# Fitting a helical minibinder to a tRNA-binding domain

The surface in question is a mostly nonpolar patch of strands, loops and short helices, bordered by acidic side chains. It lies on the tRNA-binding domain of the phenylalanine–tRNA ligase beta subunit from Bifidobacterium longum, and a 63-residue minibinder covers it with its second and third helices.

Target sequence: SQVTGPIVVGYVVDATPEPQKNGKTINWCHVDCGDEWNETDEDGNKVPRGIICGAPNMKAGEKVVVTLPGAVLPGDFKIEPRKTYGHISNGMCASERELGLGDNHNGIILLRQYGFSEAEYE

Starting binder: MSVEEELEEFRRMAERDARTPEGRRRVRREFLRFLARNGGKDSTAVRNALQEAIRAFREARRR

Here is the predicted structure of the unmutated complex.
Amino acid sequence: SQVTGPIVVGYVVDATPEPQKNGKTINWCHVDCGDEWNETDEDGNKVPRGIICGAPNMKAGEKVVVTLPGAVLPGDFKIEPRKTYGHISNGMCASERELGLGDNHNGIILLRQYGFSEAEYE
Amino acid sequence: MSVEEELEEFRRMAERDARTPEGRRRVRREFLRFLARNGGKDSTAVRNALQEAIRAFREARRR
């Protein structure tokens, strides 16, 4: 399938765990995607995007791959805002499986390990 | 190296290396490194690199 629409790297500013009745804990996150892709609040200020993430490896301070409303991923999977878990989630932090890069479903992609290790270049 | 030069190098590597399981792992790793270096700069570059990886994987399966 063709991939279209906005996909960016974001920085997880905060992630608040919210235990659910089904025994799982999801994170209500604010993800800084830069001024071009951040949300605009009621005063016109650019603010990090609110995103629900159920991945067990989600953590504040991480860099993640964010698929934004309007993006279409492999399998014709369209990203839209979702009202879920008492919030409106305005994007999705992606796993390798969701991007068509493999079958890894144990968590989302965390990019810090790839951008900060000079030893891996030698 | 410019983002465009990195993308072209990535495209060539993906076409070459996706032929084997080991190569596909390298393609995935190099895509993620490309994102770590460039992902805040240009969503189009990110999407193009992703499309190249997916295309290379699909072509390899047809053989």

Every structure and outcome here is a computer prediction, and none is a laboratory measurement. Each round edits the parent sequence, meaning the best binder so far, and is judged against it.

## 1. p.Arg28Asp + p.Leu50Val

The pair scores far below the parent sequence. Binder Arg28, on helix 2, forms a salt bridge with target Glu96 and a hydrogen bond to the target's Leu101 backbone. Leu50, on helix 3, rests against target Val3, Leu99 and Leu101. The variant has no reliable pose, plausibly because aspartate repels the glutamate while valine shortens a nonpolar contact.

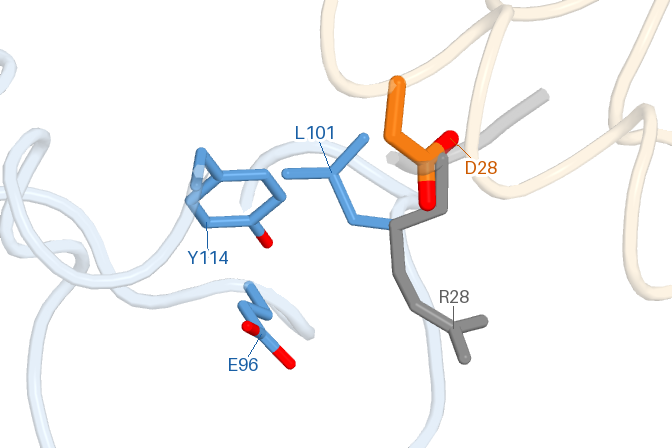
The p.Arg28Asp edit near target Glu96, Leu101 and Tyr114, with the old side chain gray, the new one orange and target residues blue. These views use one predicted model apiece and draw its polar contacts as dashes; the description keeps to bonds found in a majority of the models.

## 2. p.Gly39Ile + p.Phe57Lys

This variant also scores far below its parent and cannot be placed with confidence. In the parent, binder Gly39 grazes target Val8 and Val9, and Phe57 lies against target Leu101. Isoleucine may crowd the first site, while lysine brings charge to a greasy contact at the second.

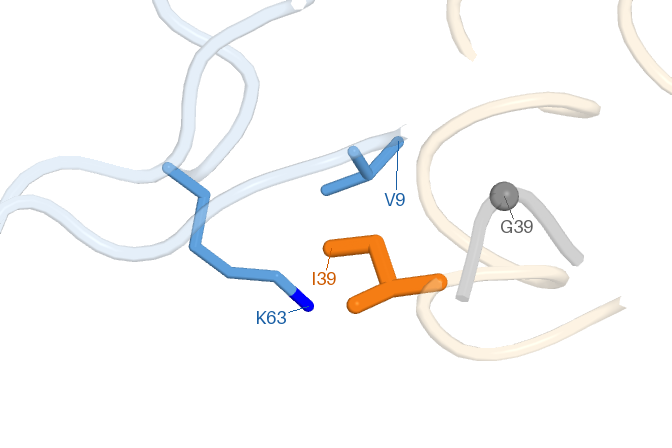
The p.Gly39Ile edit, overlaid on the parent pose, near target Val9 and Lys63.

## 3. p.Leu35Glu + p.Gln51Phe

The result is far below the parent sequence, and the binder docks differently. Its residue 35 trades target Val9 and Val65 for a salt bridge with target Lys63. Residue 51 gives up hydrogen bonds to the backbone of target Ser1 and Val3, settling on Val65, Leu99 and Leu101. The new contacts apparently cannot compensate for the old arrangement.

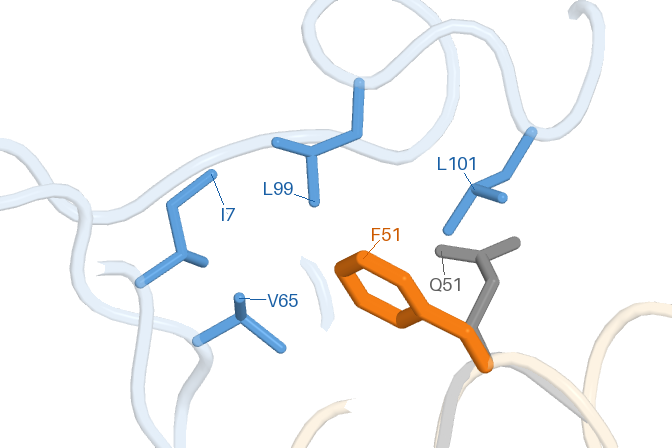
The p.Gln51Phe edit, with the old binder overlaid on the new pose, near target Val65, Leu99 and Leu101.

## 4. p.Arg29Tyr + p.Leu50Val

These edits score far below the parent. Binder Tyr29 touches target Tyr114 as the arginine did, but Val50 keeps only target Val3, losing Leu99 and Leu101. Binder Ile54 picks up Leu99, while Arg28 packs less against target Glu96. The shorter side chain at 50 is the likelier culprit.

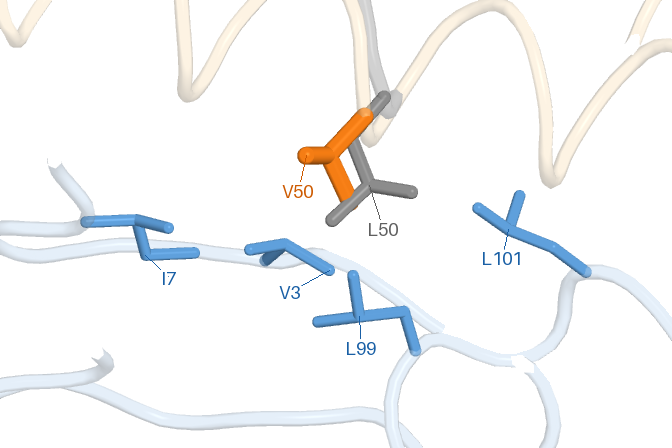
The p.Leu50Val edit among target Val3, Ile7, Leu99 and Leu101.

## 5. p.Val46Ile + p.Leu50Met

Though conservative, the pair scores far below the parent sequence. Binder Ile46 meets target Ile7 and Val8, where valine only brushed Ile7. Met50 reaches target Ile7 and Leu99 but leaves Val3 and Leu101, suggesting that shape matters here as well as hydrophobicity.

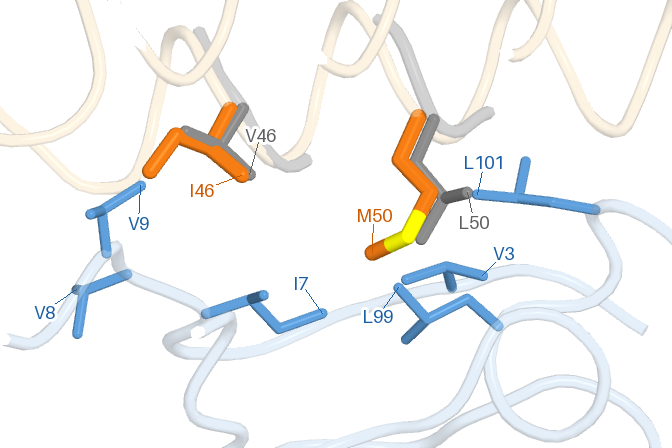
The p.Leu50Met and p.Val46Ile edits near target Val3, Ile7, Val8, Leu99 and Leu101.

## 6. p.Arg28Glu + p.Arg58Gln

The design falls far below its parent, with no dependable pose. Binder Arg58 had hardly any contact with target Ser1, so suspicion falls on position 28, where an acid again replaces the positive partner of target Glu96.

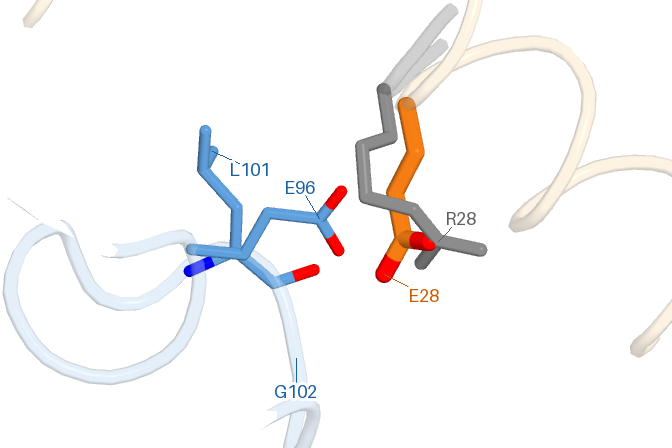
The p.Arg28Glu edit, overlaid on the parent pose, near target Glu96 and Leu101.

## 7. p.Phe31Ile + p.Arg58Phe

This combination scores far below the parent, and its docking is uncertain. Binder Phe31 normally covers target Leu101, which the smaller isoleucine may struggle to do. An aromatic ring at the peripheral position 58, near target Ser1, could also contribute.

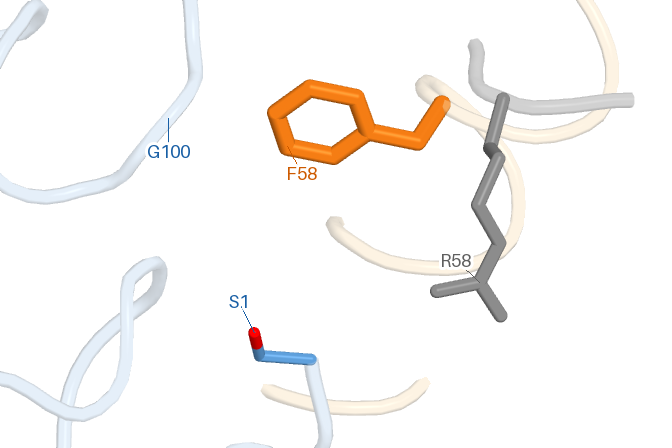
The p.Arg58Phe edit, overlaid on the parent pose, near target Ser1 and Gly100.

## 8. p.Leu32Asn + p.Ser43Thr

The variant lands far below the parent sequence, without a trustworthy pose. Binder Leu32 nestles against target Ile109, Leu111 and Tyr114, a nonpolar group poorly suited to asparagine's amide. That probably matters more than the edit at Ser43, which only skims target Ile7, Val8 and Trp37.

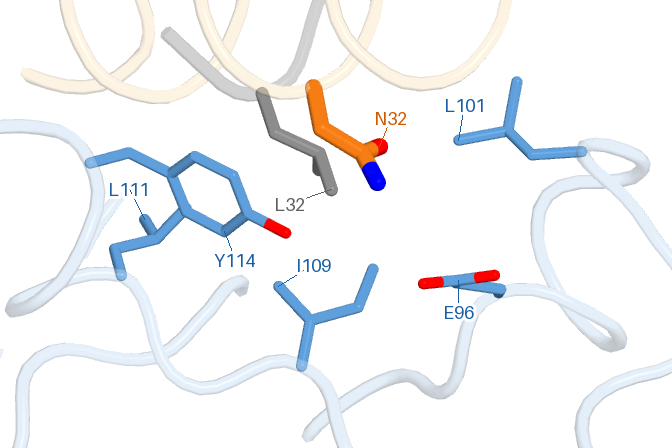
The p.Leu32Asn edit, overlaid on the parent pose, near target Ile109, Leu111 and Tyr114.

## 9. p.Leu32Phe + p.Ser43Pro

This pair scores above the parent sequence and replaces it. Binder Phe32 keeps leucine's partners and adds target Val65, Leu101 and Phe116, so the ring seems to fill the hollow better. Pro43 only grazes target Trp37, but proline can suit the start of a helix and may share the credit. Binder Arg25 and Arg28 now engage target Tyr114, while Ile54 leaves target Pro74.

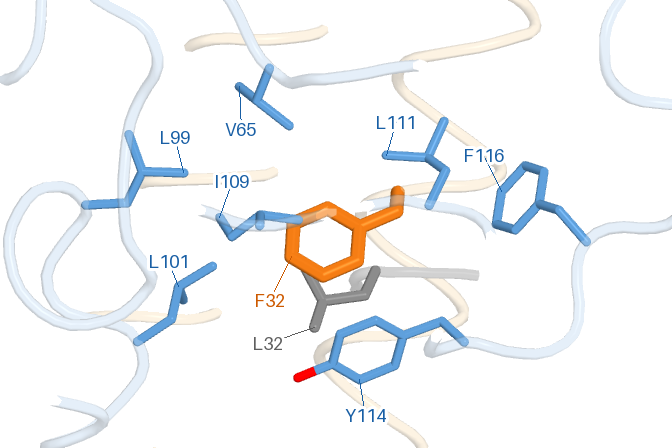
The p.Leu32Phe edit among target Val65, Leu101, Ile109, Leu111, Tyr114 and Phe116.

## 10. p.Leu50Gln + p.Ile54Pro

Against the new parent, these edits score far below, and no convincing pose emerges. Glutamine brings polarity to the binder's contact with target Val3, Leu99 and Leu101. Proline, replacing an isoleucine that lies on target Gly100, is likely to disrupt helix 3 midway.

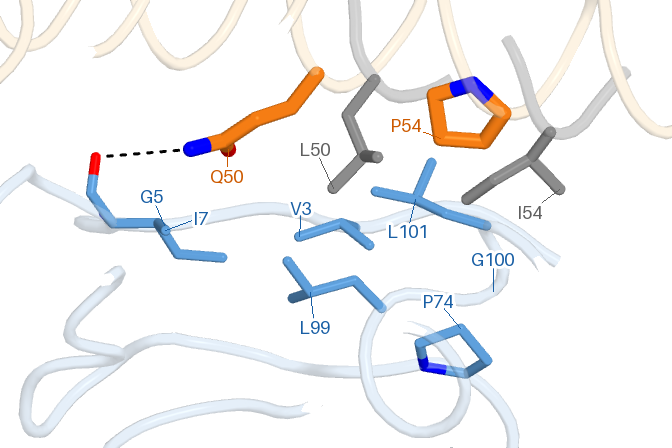
The p.Leu50Gln and p.Ile54Pro edits near target Val3, Leu99, Gly100 and Leu101.

## 11. p.Arg28Lys + p.Arg47Ala

The variant scores above its parent, and both edits carry forward. Binder Lys28 preserves the salt bridge to target Glu96 but loses arginine's hydrogen bonds to target Leu101 and Tyr114. Ala47 still touches target Val3 and Thr4, and binder Pro43 gains target Pro6. The contacts do not clearly explain the gain, though a compact alanine may let helix 3 settle.

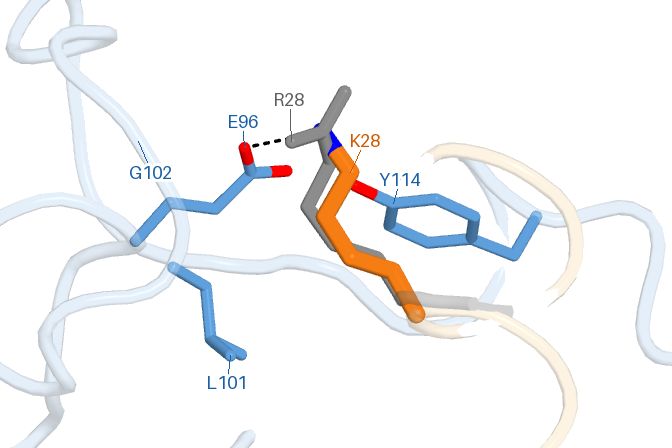
The p.Arg28Lys edit near target Glu96, Leu101 and Tyr114.

## 12. p.Arg25Tyr + p.Lys28Arg

Together these score above the parent and become the new parent sequence. Binder Tyr25 lies against target Tyr114 and hydrogen-bonds to the Gln113 backbone, where arginine made only glancing contact. Restoring Arg28 recovers the hydrogen bonds to target Leu101 and Tyr114 alongside the salt bridge. Either edit, or both, could account for the improvement.

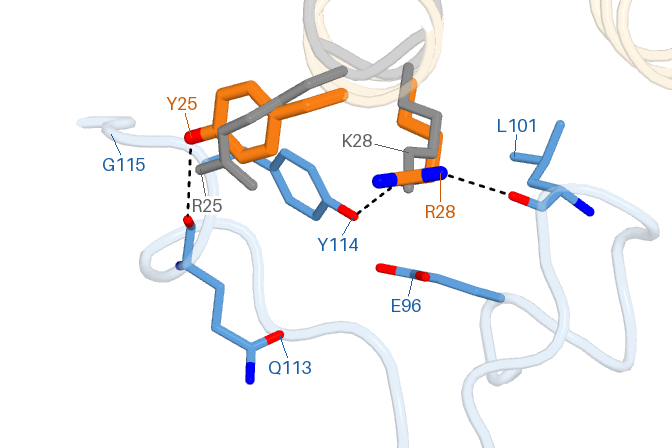
The p.Lys28Arg and p.Arg25Tyr edits near target Glu96, Leu101, Gln113 and Tyr114.

## 13. p.Leu35Gly + p.Gly39His

The design drops far below the parent sequence. Binder Leu35 had covered target Ile7, Val8, Val9 and Val65; glycine holds none of them steadily and also tends to weaken helices. His39 reaches target Val8, but the pose shifts, and binder Tyr25 and Arg28 lose their hydrogen bonds to target Gln113, Leu101 and Tyr114.

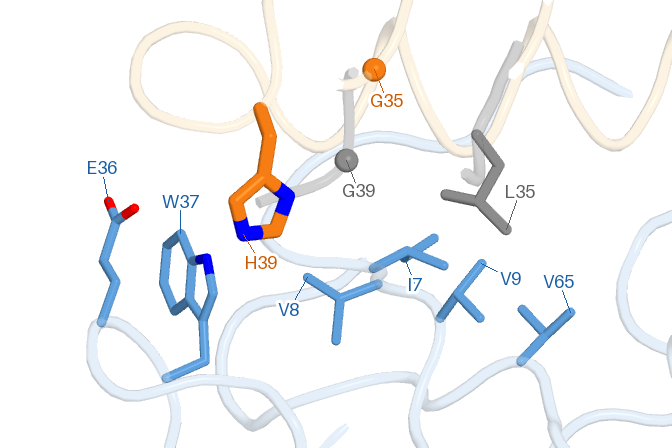
The p.Gly39His and p.Leu35Gly edits near target Ile7, Val8, Val9, Trp37 and Val65.

## 14. p.Tyr25Val + p.Ala36Gln

This pair scores below the parent. Binder Val25 has no lasting target contact, and Arg28 also lets go of target Tyr114. Gln36 exchanges alanine's contact with target Tyr121 for a hydrogen bond to the Glu120 backbone, which seems too little to offset those losses.

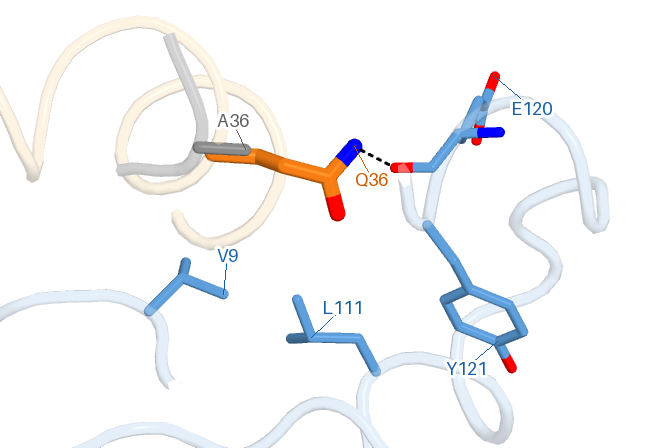
The p.Ala36Gln edit near target Leu111, Glu120 and Tyr121.

## 15. p.Leu50Thr + p.Gln51Asp

The outcome is below the parent sequence. Binder Asp51 extends glutamine's hydrogen bonding from target Val3 to Ser1 and Gln2. Thr50, however, loses target Leu99 and Leu101, and binder Ile54 slips off target Pro74. Extra polar contacts at the edge appear not to replace central packing.

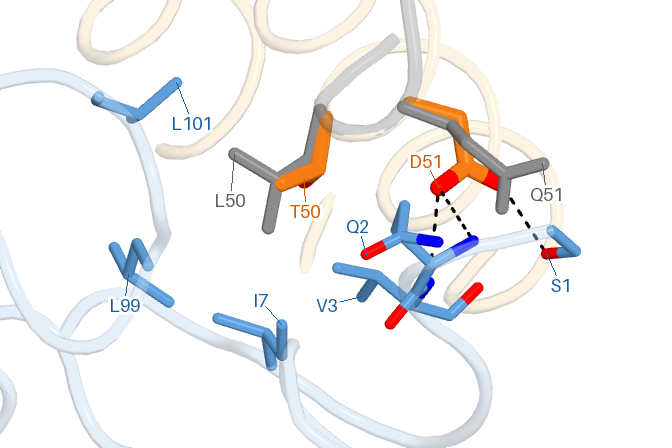
The p.Gln51Asp and p.Leu50Thr edits near target Ser1, Gln2, Val3, Leu99 and Leu101.

## 16. p.Arg28Leu + p.Ala47Arg

These edits score below the parent. Binder Leu28 still touches target Leu101 and Tyr114 but cannot form arginine's polar bonds. Binder Arg24 takes over the Glu96 salt bridge and the Leu101 backbone bond, perhaps cushioning the loss. Arg47 keeps alanine's partners, while binder Tyr25, Pro43 and Ile54 each lose a contact.

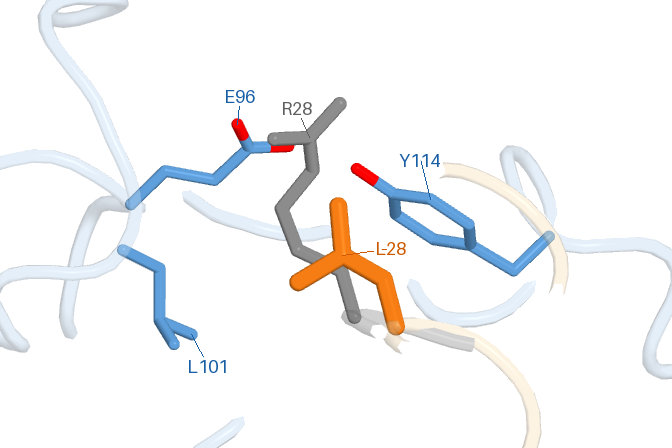
The p.Arg28Leu edit near target Glu96, Leu101 and Tyr114.

## 17. p.Tyr25Glu + p.Leu35Val

The variant comes in below its parent. Binder Glu25 finds no stable partner, and Arg28 again detaches from target Tyr114, hinting that Tyr25 helps organize this corner. Val35 keeps target Val9 and Val65 but loses Ile7 and Val8, although binder Val46 picks up Ile7.

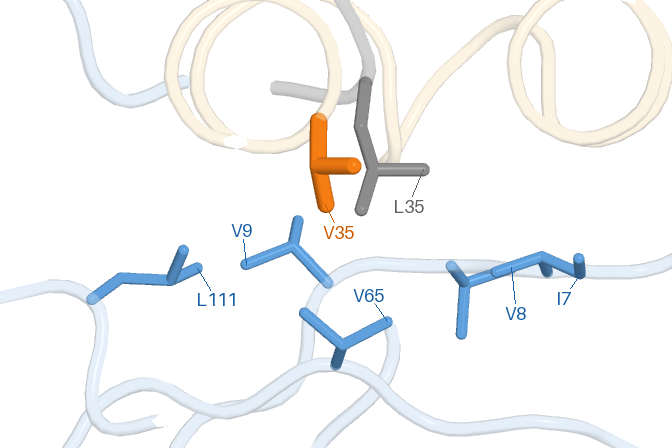
The p.Leu35Val edit among target Ile7, Val8, Val9 and Val65.

## 18. p.Arg29Lys + p.Leu50Ile

Mild as it looks, this pair scores far below the parent sequence. Binder Lys29 adds a hydrogen bond to the target Tyr114 backbone, while Tyr25 loses its bond to target Gln113. Ile50 touches only target Val3. As with valine and threonine, branching close to the backbone seems to keep it from target Leu99 and Leu101.

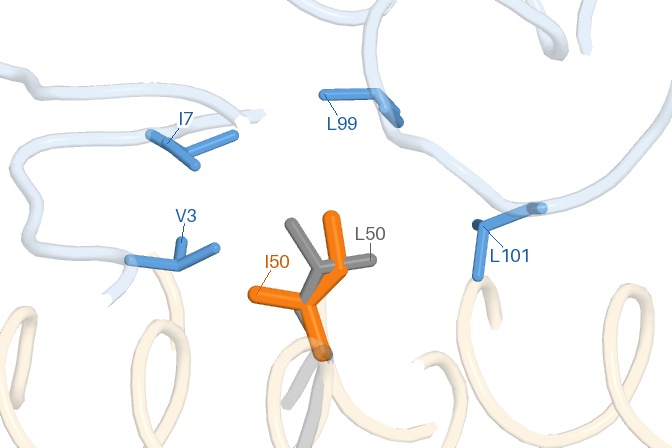
The p.Leu50Ile edit among target Val3, Ile7, Leu99 and Leu101.

## 19. p.Arg33Met + p.Gln51Arg

The variant scores about level with the parent sequence, which stays. Binder Met33 retains the contact with target Phe116, and Arg51 retains the hydrogen bond to the target Val3 backbone. Binder Arg29 gains a hydrogen bond, while Tyr25 loses one and Ala47 and Ile54 shed some packing. Both edited sites seem to tolerate other long side chains.

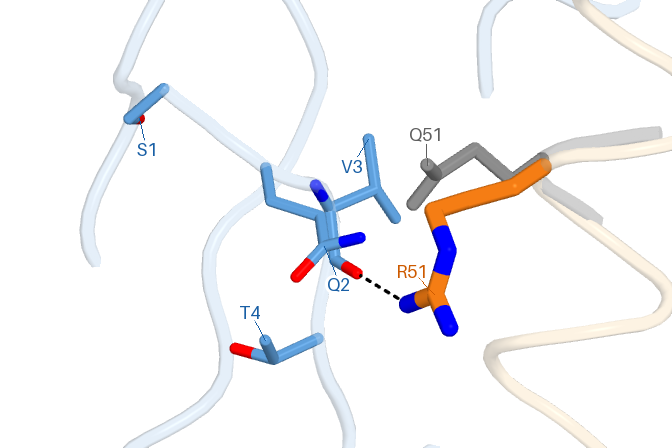
The p.Gln51Arg edit near target Ser1, Gln2, Val3 and Thr4.

## What this target wants from a binder

The best design comes from round 12 and carries p.Arg25Tyr + p.Leu32Phe + p.Ser43Pro + p.Arg47Ala. It scores far above the starting binder, and its interface is predicted with confidence.

Final binder: MSVEEELEEFRRMAERDARTPEGRYRVRREFFRFLARNGGKDPTAVANALQEAIRAFREARRR

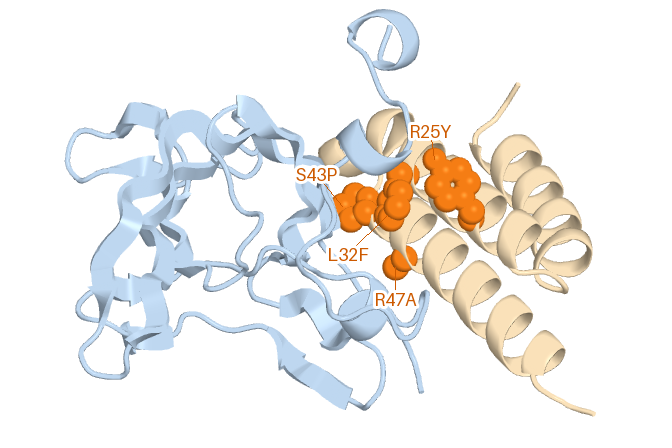
The whole final complex, with the target pale blue, the binder pale orange and the side chains that differ from the start as orange spheres.

Because edits came in pairs, preferences at single positions remain inferences. The predictions favor a nonpolar core around target Leu101, covered by binder Phe31, Phe32, Leu50 and Phe57. Position 32 suits an aromatic ring spanning target Val65, Ile109, Leu111, Tyr114 and Phe116, while Leu35 covers the target strand from Ile7 to Val9. Position 50 looks especially particular: every variant that replaces its leucine scores lower.

At the rim, the predictions favor a positive charge facing target Glu96. Binder Arg28 supplies it along with hydrogen bonds, though lysine is tolerated. Tyr25 suits target Gln113 and Tyr114, and compact Pro43 and Ala47 fit beside the target's N-terminal loop. Binder positions 33 and 51 appear more permissive.

The edits to avoid, by these predictions, are acids at binder position 28, polar residues in the nonpolar core, smaller side chains at 25, 35 or 50, and probably bulk at 39 or proline midway along helix 3.